# Fitting a nanobody to a helical site on a death-on-curing protein

A surface that mixes small residues, aromatic rings and charges poses a problem of both shape and chemistry. A binder must cover the nonpolar patches closely while compensating any polar groups it takes away from water. The site considered here, on a death-on-curing family protein from Campylobacterales, presented helical glycine, alanine and serine among tyrosines, glutamates and histidines.

Target sequence: MKYIELSEAIAIHEKIIEKTGGLSGYNETQIGYLASALEHIKNDDYYPTITDKITHLIFSCVKFHPFADGNKRTSIFLGMHFLDLDGKYNDKFAEVMEDIVVGVADDSITKDDLNQILQNFIDKNISNK

Starting nanobody (VHH) sequence: EVQLVESGGGLVQPGRSLTLSCAASGFPVSEYGMTWYRQAPGKQRELVAFIVLSSFLYADSVKGRFTISRDNAKNSIYLQMNSLRPEDTALYYCAAQEDPPFSDYTGTIYWGQGTQVTVSS

Structure prediction before any mutation:
Amino acid sequence: MKYIELSEAIAIHEKIIEKTGGLSGYNETQIGYLASALEHIKNDDYYPTITDKITHLIFSCVKFHPFADGNKRTSIFLGMHFLDLDGKYNDKFAEVMEDIVVGVADDSITKDDLNQILQNFIDKNISNK
Amino acid sequence: EVQLVESGGGLVQPGRSLTLSCAASGFPVSEYGMTWYRQAPGKQRELVAFIVLSSFLYADSVKGRFTISRDNAKNSIYLQMNSLRPEDTALYYCAAQEDPPFSDYTGTIYWGQGTQVTVSS
């Protein structure tokens, strides 16, 4: 399985900010939490499925605010890029996830809820490919 | 008790090298995100380099000149500083952030006291 490295994640964020506007750059204290998430999902003992891995990645990027701006948008694109690296890209992902990451940010969607939503998306939209 | 103790600072001429050390106690450095920061008088603190597991990040101003490393057996991190410039003059200090694999919360940041690096003729 191929994984996103921190330098790629930062580059993805830079492209999002160039395209959509907002404050560029990362929070120098919080960026470590994204780096941590990107490393921990490589450990199958803790994150055995692609759904578990993507859940932790998106949740961490939304909740820990590693970037100055655009953390929700970046979390969606990181999830999308990770699925694409595994050959499971689906062009409906960003649309589905837009409201979901807002709910993660305001605590109306828990990490377990996010995991189930992602599992259902993958089962319905990706596993038939 | 968590403690971070930096050493290796000093006065050096431009173009020379220094190695900073940060010795940690009370926790294993392998389970924490470890960062070197620096702060010059009248300036904001800035990240210099960090390491967590196999991931590294360097400030653009130090890329290619500075290298962070970790020695788990000595429970320490290091900053190798090459090609030092006057603008590298600052108080350098390390920080530690807990890195539990299942955590969905941010942990406390622990700070060292710092070691002074002065680069001048």

All structures and outcomes described here were computational predictions and may not reflect real binding. Each candidate was made from, and ranked against, the best design at that point, called the reference. Substitutions always refer to the binder, whose residues are numbered sequentially along the chain. The starting design met the target through its CDR2 and CDR3 loops and part of its framework.

## 1. S54N and S55N

Two adjacent CDR2 serines became asparagines. Ser54 had only grazed target Glu39, whereas Ser55 had packed against it.

Together, the substitutions greatly decreased predicted affinity. No reliable bound arrangement emerged, so new contacts could not be assigned. The larger amide side chains may have crowded this turn, but their separate effects were unresolved.

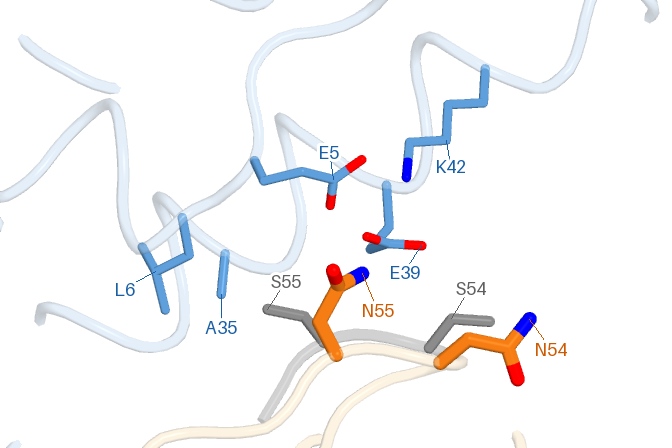
S54N and S55N are laid onto the reference pose near target Glu5, Leu6, Ala35, Glu39 and Lys42, with old side chains gray, new ones orange and target residues blue. Throughout, dashed lines are the polar contacts of just the one model drawn; the description keeps to bonds found in a majority of the models.

## 2. S55A

Alanine removed just the hydroxyl from binder Ser55, which had rested against target Glu39.

The computed verdict on S55A was strongly detrimental, and the binder's placement became uncertain. Because alanine adds no bulk, crowding was an unlikely cause. The hydroxyl may have supported the turn or suited the polar surroundings of the glutamate.

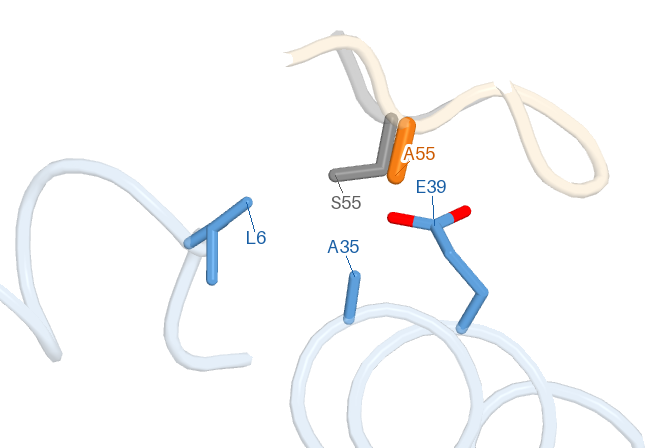
S55A is shown with target Leu6, Ala35 and Glu39.

## 3. S55N and Y105M

This candidate replaced binder Ser55, a packing partner of target Glu39, and CDR3 Tyr105, which had lightly brushed target Phe64.

Following both substitutions, the binder was expected to bind far less tightly, and no dependable complex was obtained. The result for S55A made the loss of serine a plausible cause, although a contribution from Y105M could not be excluded.

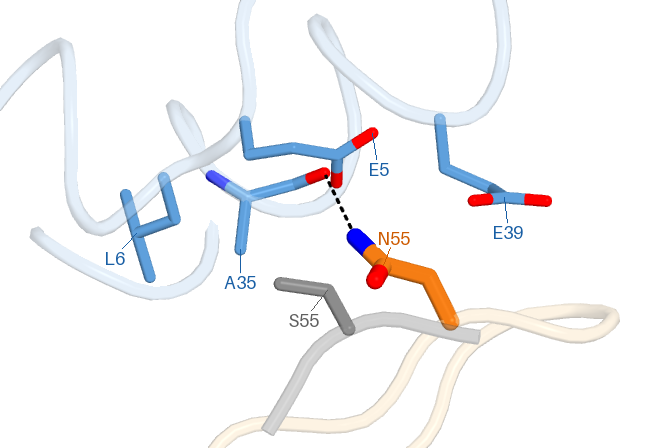
S55N is shown with target Glu5, Leu6, Ala35 and Glu39.

## 4. L53A

Leu53 in CDR2 had lain against target Glu39 and His40. Alanine shortened its side chain to a methyl group.

The L53A substitution sharply decreased modelled affinity and left the binding geometry unresolved. Even polar residues offer packing surfaces, such as the methylenes of glutamate and the ring of histidine, and alanine was probably too short to reach them.

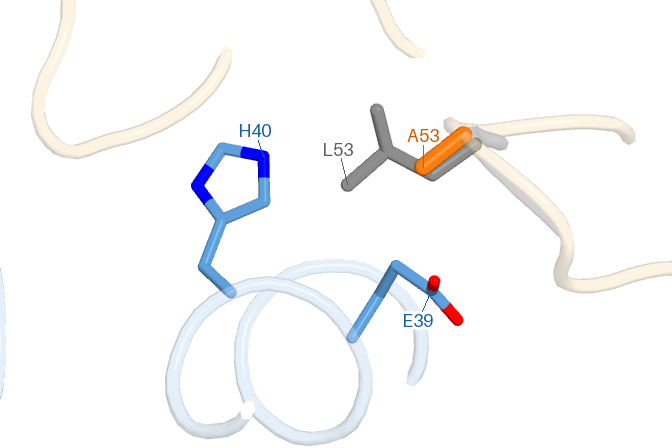
L53A appears beside target Glu39 and His40.

## 5. F102I

In CDR3, Phe102 had packed against the target's loop residues Tyr46 and Tyr47. Isoleucine exchanged its ring for a branched aliphatic group.

The prediction judged F102I highly detrimental, with no trustworthy placement on the target. Both side chains are hydrophobic, which suggested that the tyrosine pair favored the reach or flat face of a ring.

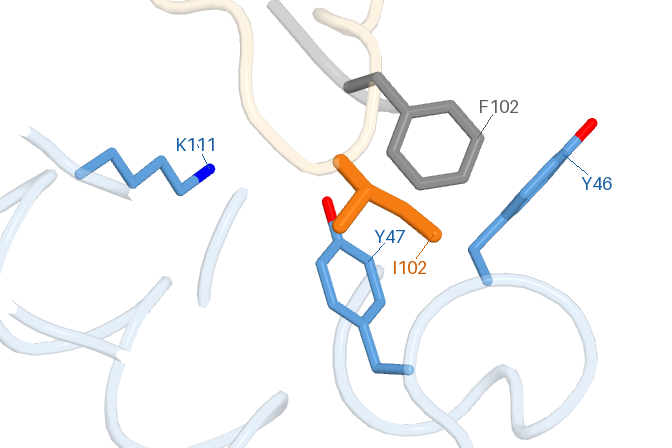
F102I is shown with target Tyr46, Tyr47 and Lys111.

## 6. F50Y

Tyrosine added a hydroxyl to CDR2 Phe50, whose ring had covered target Gly32 and Ala35.

After F50Y, much weaker binding was predicted, and the complex could not be modelled with confidence. Glycine and alanine let a ring approach a helix closely. Such a fit may have left neither room nor a hydrogen-bond partner for the hydroxyl.

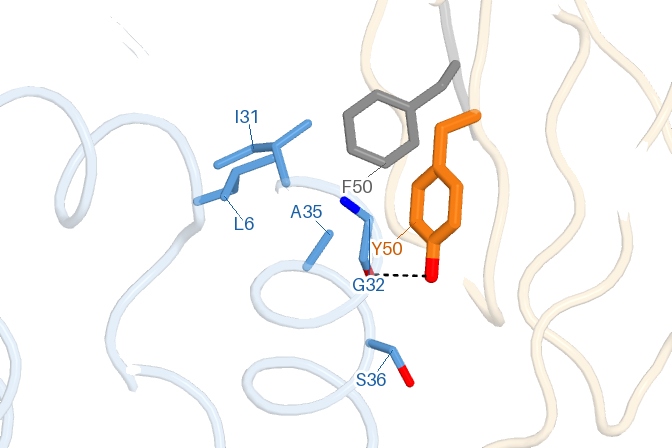
F50Y appears among target Leu6, Ile31, Gly32, Ala35 and Ser36.

## 7. L57A

Binder Leu57, in CDR2, had nestled against target Leu6, Tyr26 and Ile31. This candidate carried alanine there.

The substitution decreased predicted affinity by a large margin, leaving no reliable contacts to inspect. The three target residues formed a largely hydrophobic patch, which a single methyl group presumably covered poorly.

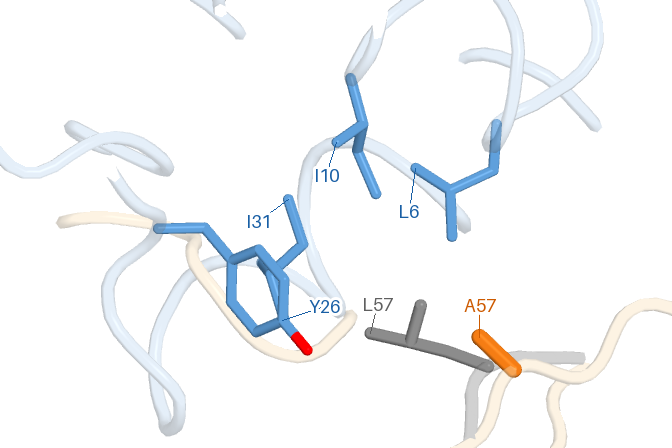
L57A is laid onto the reference pose near target Leu6, Ile10, Tyr26 and Ile31.

## 8. F56W

Phe56 in CDR2 had made only glancing contact with target Leu6. Tryptophan enlarged its ring system.

The modelled verdict on F56W was strongly unfavorable, and no convincing bound position was found. So marginal a contact did not explain the result. An effect on the shape of CDR2 itself was one possibility.

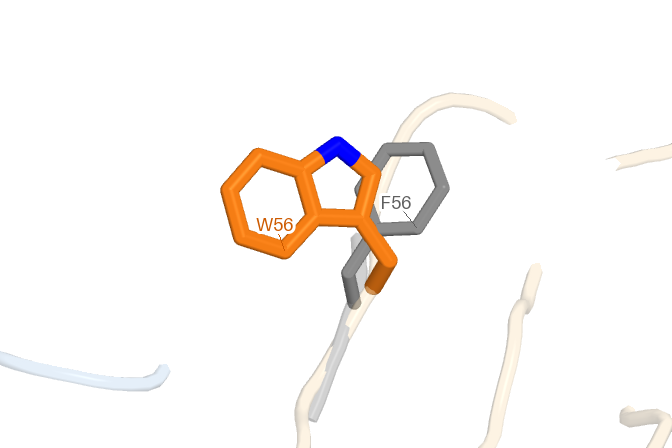
F56W is laid onto the reference pose, with no target residue near enough to be drawn.

## 9. D99S

Serine replaced CDR3 Asp99, which had hydrogen-bonded to target Ser36 and His40. The aspartate had also met His40 through packing and a backbone hydrogen bond.

Following D99S, the binder was expected to bind less tightly. Ser99 kept the bond to Ser36 and the backbone bond, but lost the other His40 contacts. Binder Gln97 also lost its hydrogen bond to target Tyr33, while binder Asp104 and Thr106 ceased packing against target Phe59 and Tyr33, respectively. The smaller residue may have left CDR3 less well supported. The starting design remained the reference.

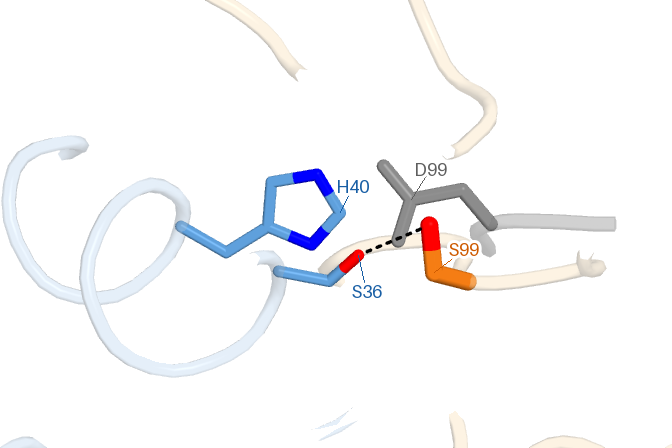
D99S is shown with target Ser36 and His40.

## 10. D99L

Leucine, similarly branched but nonpolar, replaced the same binder aspartate, the hydrogen-bond partner of target Ser36 and His40.

The D99L substitution increased predicted affinity and was carried into the new reference. Leu99 gave up the hydrogen bonds and packed against target Gly32, Tyr33 and Ser36. Taken with D99S, this suggested that filling the space beside the helix mattered more than polar bonding. Leucine may also have avoided the cost of stripping water from a carboxylate.

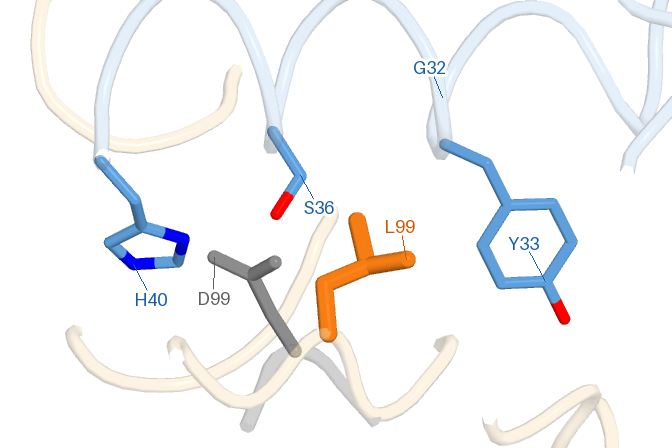
D99L is shown with target Gly32, Tyr33, Ser36 and His40.

## 11. S54N and D104Q

In the new reference, binder Ser54 made a backbone hydrogen bond with target Glu39, and binder Asp104 lay against target Phe59. Both received amide side chains.

The pair was computed to be severely detrimental and gave no credible bound structure. S54N had now appeared in two poorly ranked candidates, but never alone, so the loss could not be assigned to it.

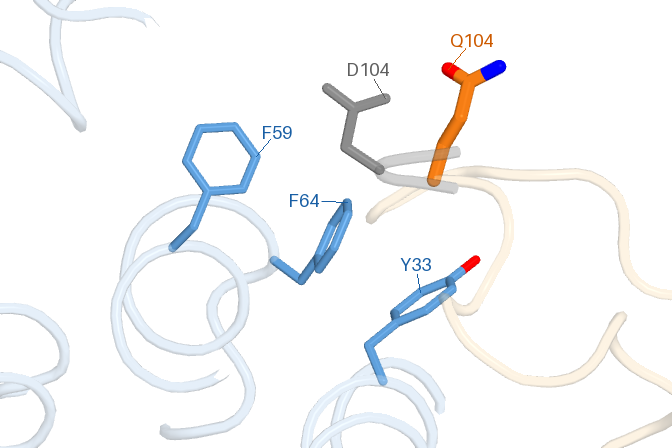
D104Q is laid onto the reference pose near target Tyr33, Phe59 and Phe64.

## 12. T106E

Thr106 in CDR3 had packed against target Tyr33 and Phe64. Glutamate introduced a longer, negatively charged side chain.

With T106E, the binder was predicted to hold the target far less tightly. Its position was too uncertain for contacts to explain why. The result applied to glutamate in this particular sequence, and the reference kept its threonine.

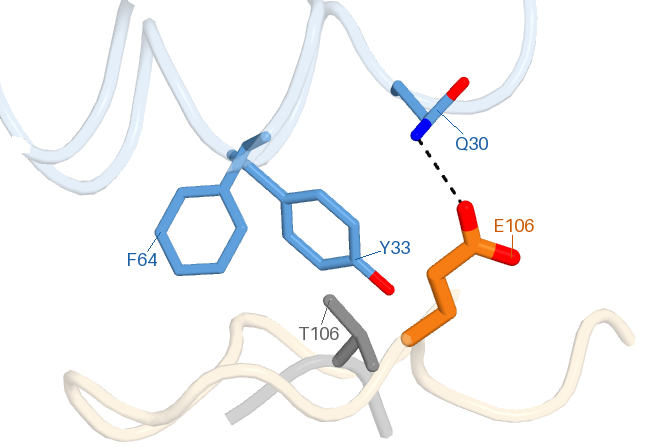
T106E appears beside target Gln30, Tyr33 and Phe64.

## 13. Q97H and P101Y

Two CDR3 residues changed together. Gln97 had hydrogen-bonded to the backbone of target Thr29 and to target Tyr33, against which it also packed. Pro101 had rested on target His40 and Tyr46, with a backbone hydrogen bond to Tyr47.

These substitutions greatly decreased computed affinity, and no well-defined complex remained. Removing proline may have loosened the loop, or histidine may have failed to reproduce glutamine's bonds. The candidate did not distinguish these explanations.

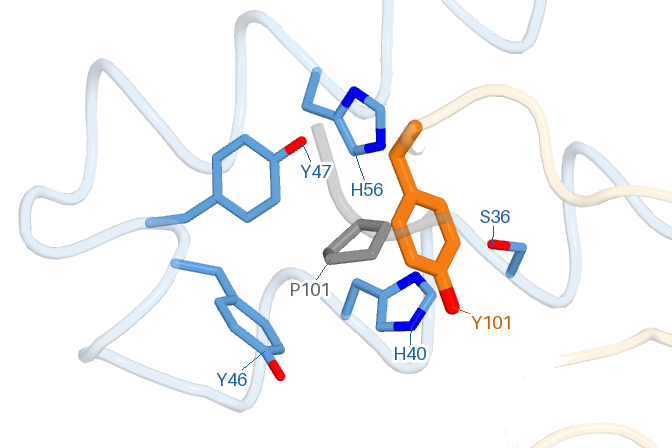
P101Y is laid onto the reference pose near target Ser36, His40, Tyr46, Tyr47 and His56.

## 14. F56I and T106E

Isoleucine replaced binder Phe56, which had skimmed target Leu6, and glutamate replaced binder Thr106, which had contacted target Tyr33 and Phe64.

The predicted verdict was beneficial, and both substitutions joined D99L in the reference. Glu106 retained the aromatic contacts and added a hydrogen bond to target Gln30. Ile56 made no persistent target contact, but binder Ser54 gained a hydrogen bond to target Glu39.

Only F56I distinguished this candidate from candidate 12, so it was helpful in the presence of Glu106, perhaps by letting CDR2 settle differently. Its effect without the glutamate remained unknown.

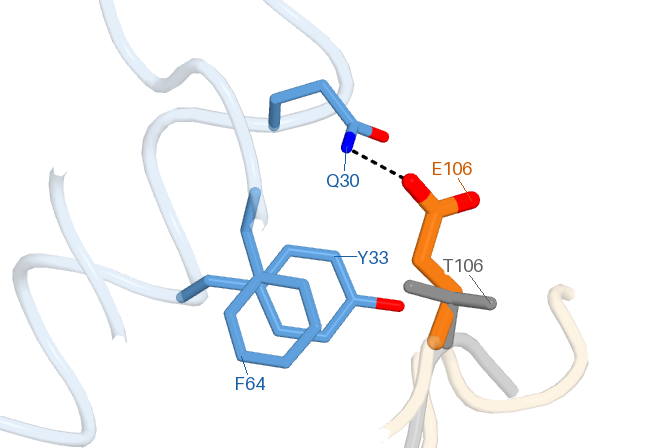
T106E is shown with target Gln30, Tyr33 and Phe64.

## 15. L57F

Phenylalanine replaced binder Leu57 at the patch formed by target Leu6, Tyr26 and Ile31.

Following L57F, weaker binding was expected, and the reference was retained. The ring contacted target Leu6, Ile10 and Tyr26 but lost Ile31, while framework Tyr37 gained packing against target Glu28. Since alanine had also fared poorly, the patch appeared to select for leucine's size and shape.

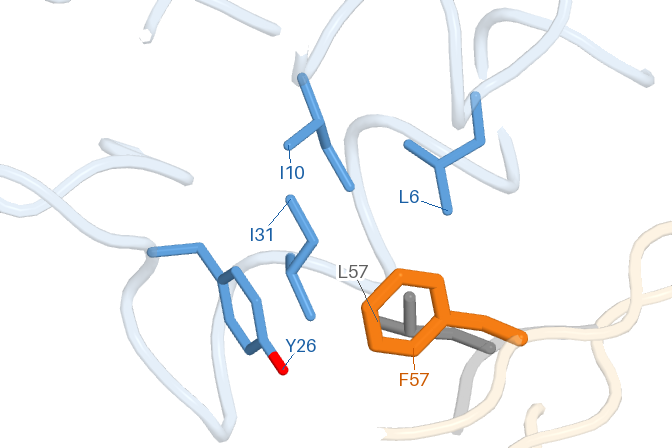
L57F appears among target Leu6, Ile10, Tyr26 and Ile31.

## 16. L57I and F102V

Beta-branched residues replaced binder Leu57, which had touched target Leu6, Tyr26 and Ile31, and binder Phe102, which had touched target Tyr46 and Tyr47.

The pair decreased modelled affinity and was not kept. Ile57 preserved leucine's partners, and binder Ser55 gained a hydrogen bond to target Glu39, but Val102 reached only Tyr46. Losing Tyr47 was a plausible cause, consistent with F102I, although L57I could also have contributed.

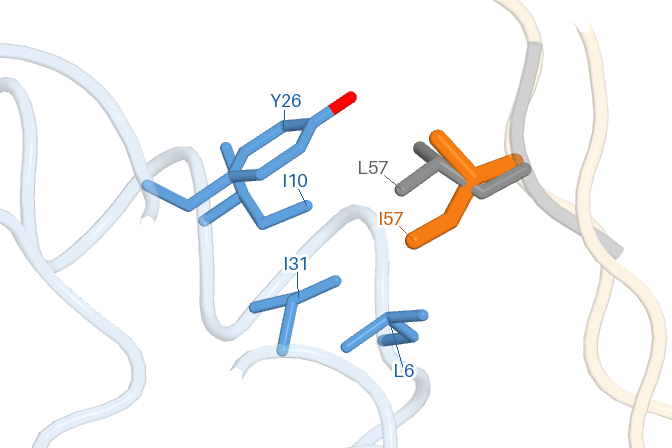
L57I is shown with target Leu6, Ile10, Tyr26 and Ile31.

## 17. S103D and Y105D

Aspartates replaced two CDR3 residues. Ser103 had lightly contacted target His56 and Phe64, and Tyr105 had grazed target Tyr33 and Phe64.

The combination was judged strongly detrimental in the prediction, with no secure placement of the binder. The faint original contacts offered little explanation. With Asp104 and Glu106, however, the loop now held four consecutive acidic residues, whose repulsion may have distorted it.

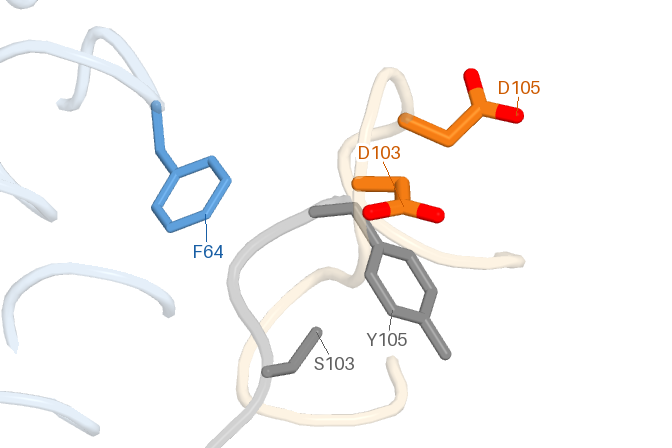
S103D and Y105D are laid onto the reference pose near target Phe64.

## 18. V52F

Val52 in CDR2 had packed against target Ala35. Phenylalanine placed a larger, aromatic side chain there.

Following V52F, the binder was predicted to bind more tightly, and this candidate became the reference. Phe52 lay against target Ser36, Glu39 and His40, while binder Leu53 relinquished His40. Binder Ser54 gained a hydrogen bond to target Lys42, and binder Ser55 gained packing on target Leu6 and a backbone bond to Glu39. The ring probably covered helical surface beyond valine's reach and helped seat the adjacent turn.

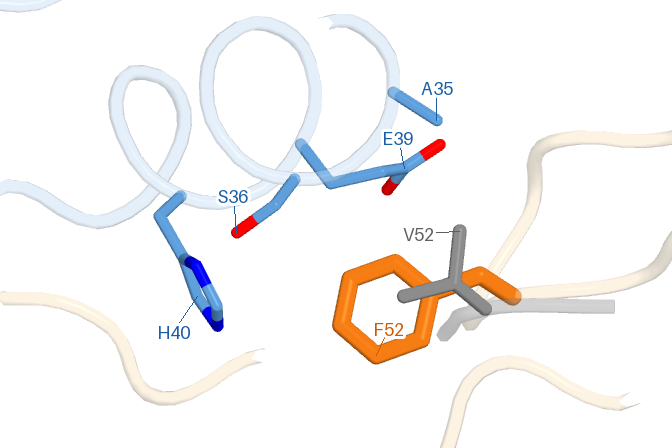
V52F is shown with target Ala35, Ser36, Glu39 and His40.

## What the predictions favored

Candidate 18 was the best overall. It carried V52F, F56I, D99L and T106E, ranked far above the starting design and had a confidently predicted interface.

Final sequence: EVQLVESGGGLVQPGRSLTLSCAASGFPVSEYGMTWYRQAPGKQRELVAFIFLSSILYADSVKGRFTISRDNAKNSIYLQMNSLRPEDTALYYCAAQELPPFSDYEGTIYWGQGTQVTVSS

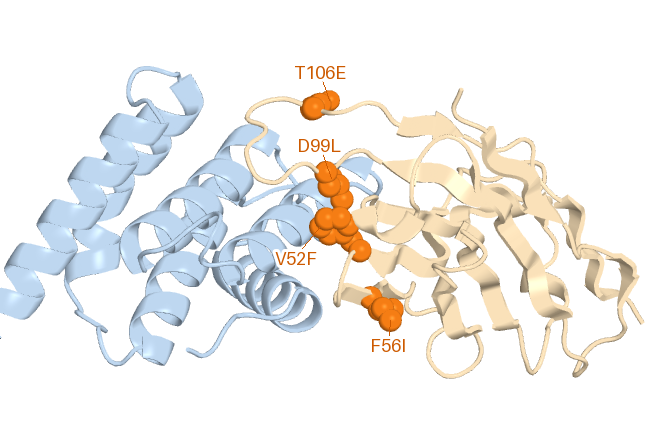
The final complex is shown with the target pale blue, the binder pale orange and the side chains that differ from the start as orange spheres.

The predictions favored close nonpolar coverage of the target helix from Gly32 to His40, supplied by binder Phe50, Phe52, Leu53 and Leu99. Binder Leu57 suited the patch around target Leu6 and Ile31, while Pro101 and an aromatic residue at binder position 102 met target Tyr46 and Tyr47.

Polar contacts completed the interface. The small binder residues Ser54 and Ser55 bonded to target Glu39, and Ser54 also reached Lys42. Binder Asp104 formed a salt bridge with target Lys111. Binder Glu106 bonded to target Gln30, but was favored only alongside Ile56. Framework Tyr37 and Leu47 held target Glu28, although neither was varied.

The predictions argued against trimming binder Leu53 or Leu57, placing a ring at 57, adding a hydroxyl to Phe50, putting serine at 99, and replacing Ser55 or Phe102. Tryptophan at 56 and an unbroken acidic run in CDR3 were also disfavored, even though the residues they replaced had scarcely met the target.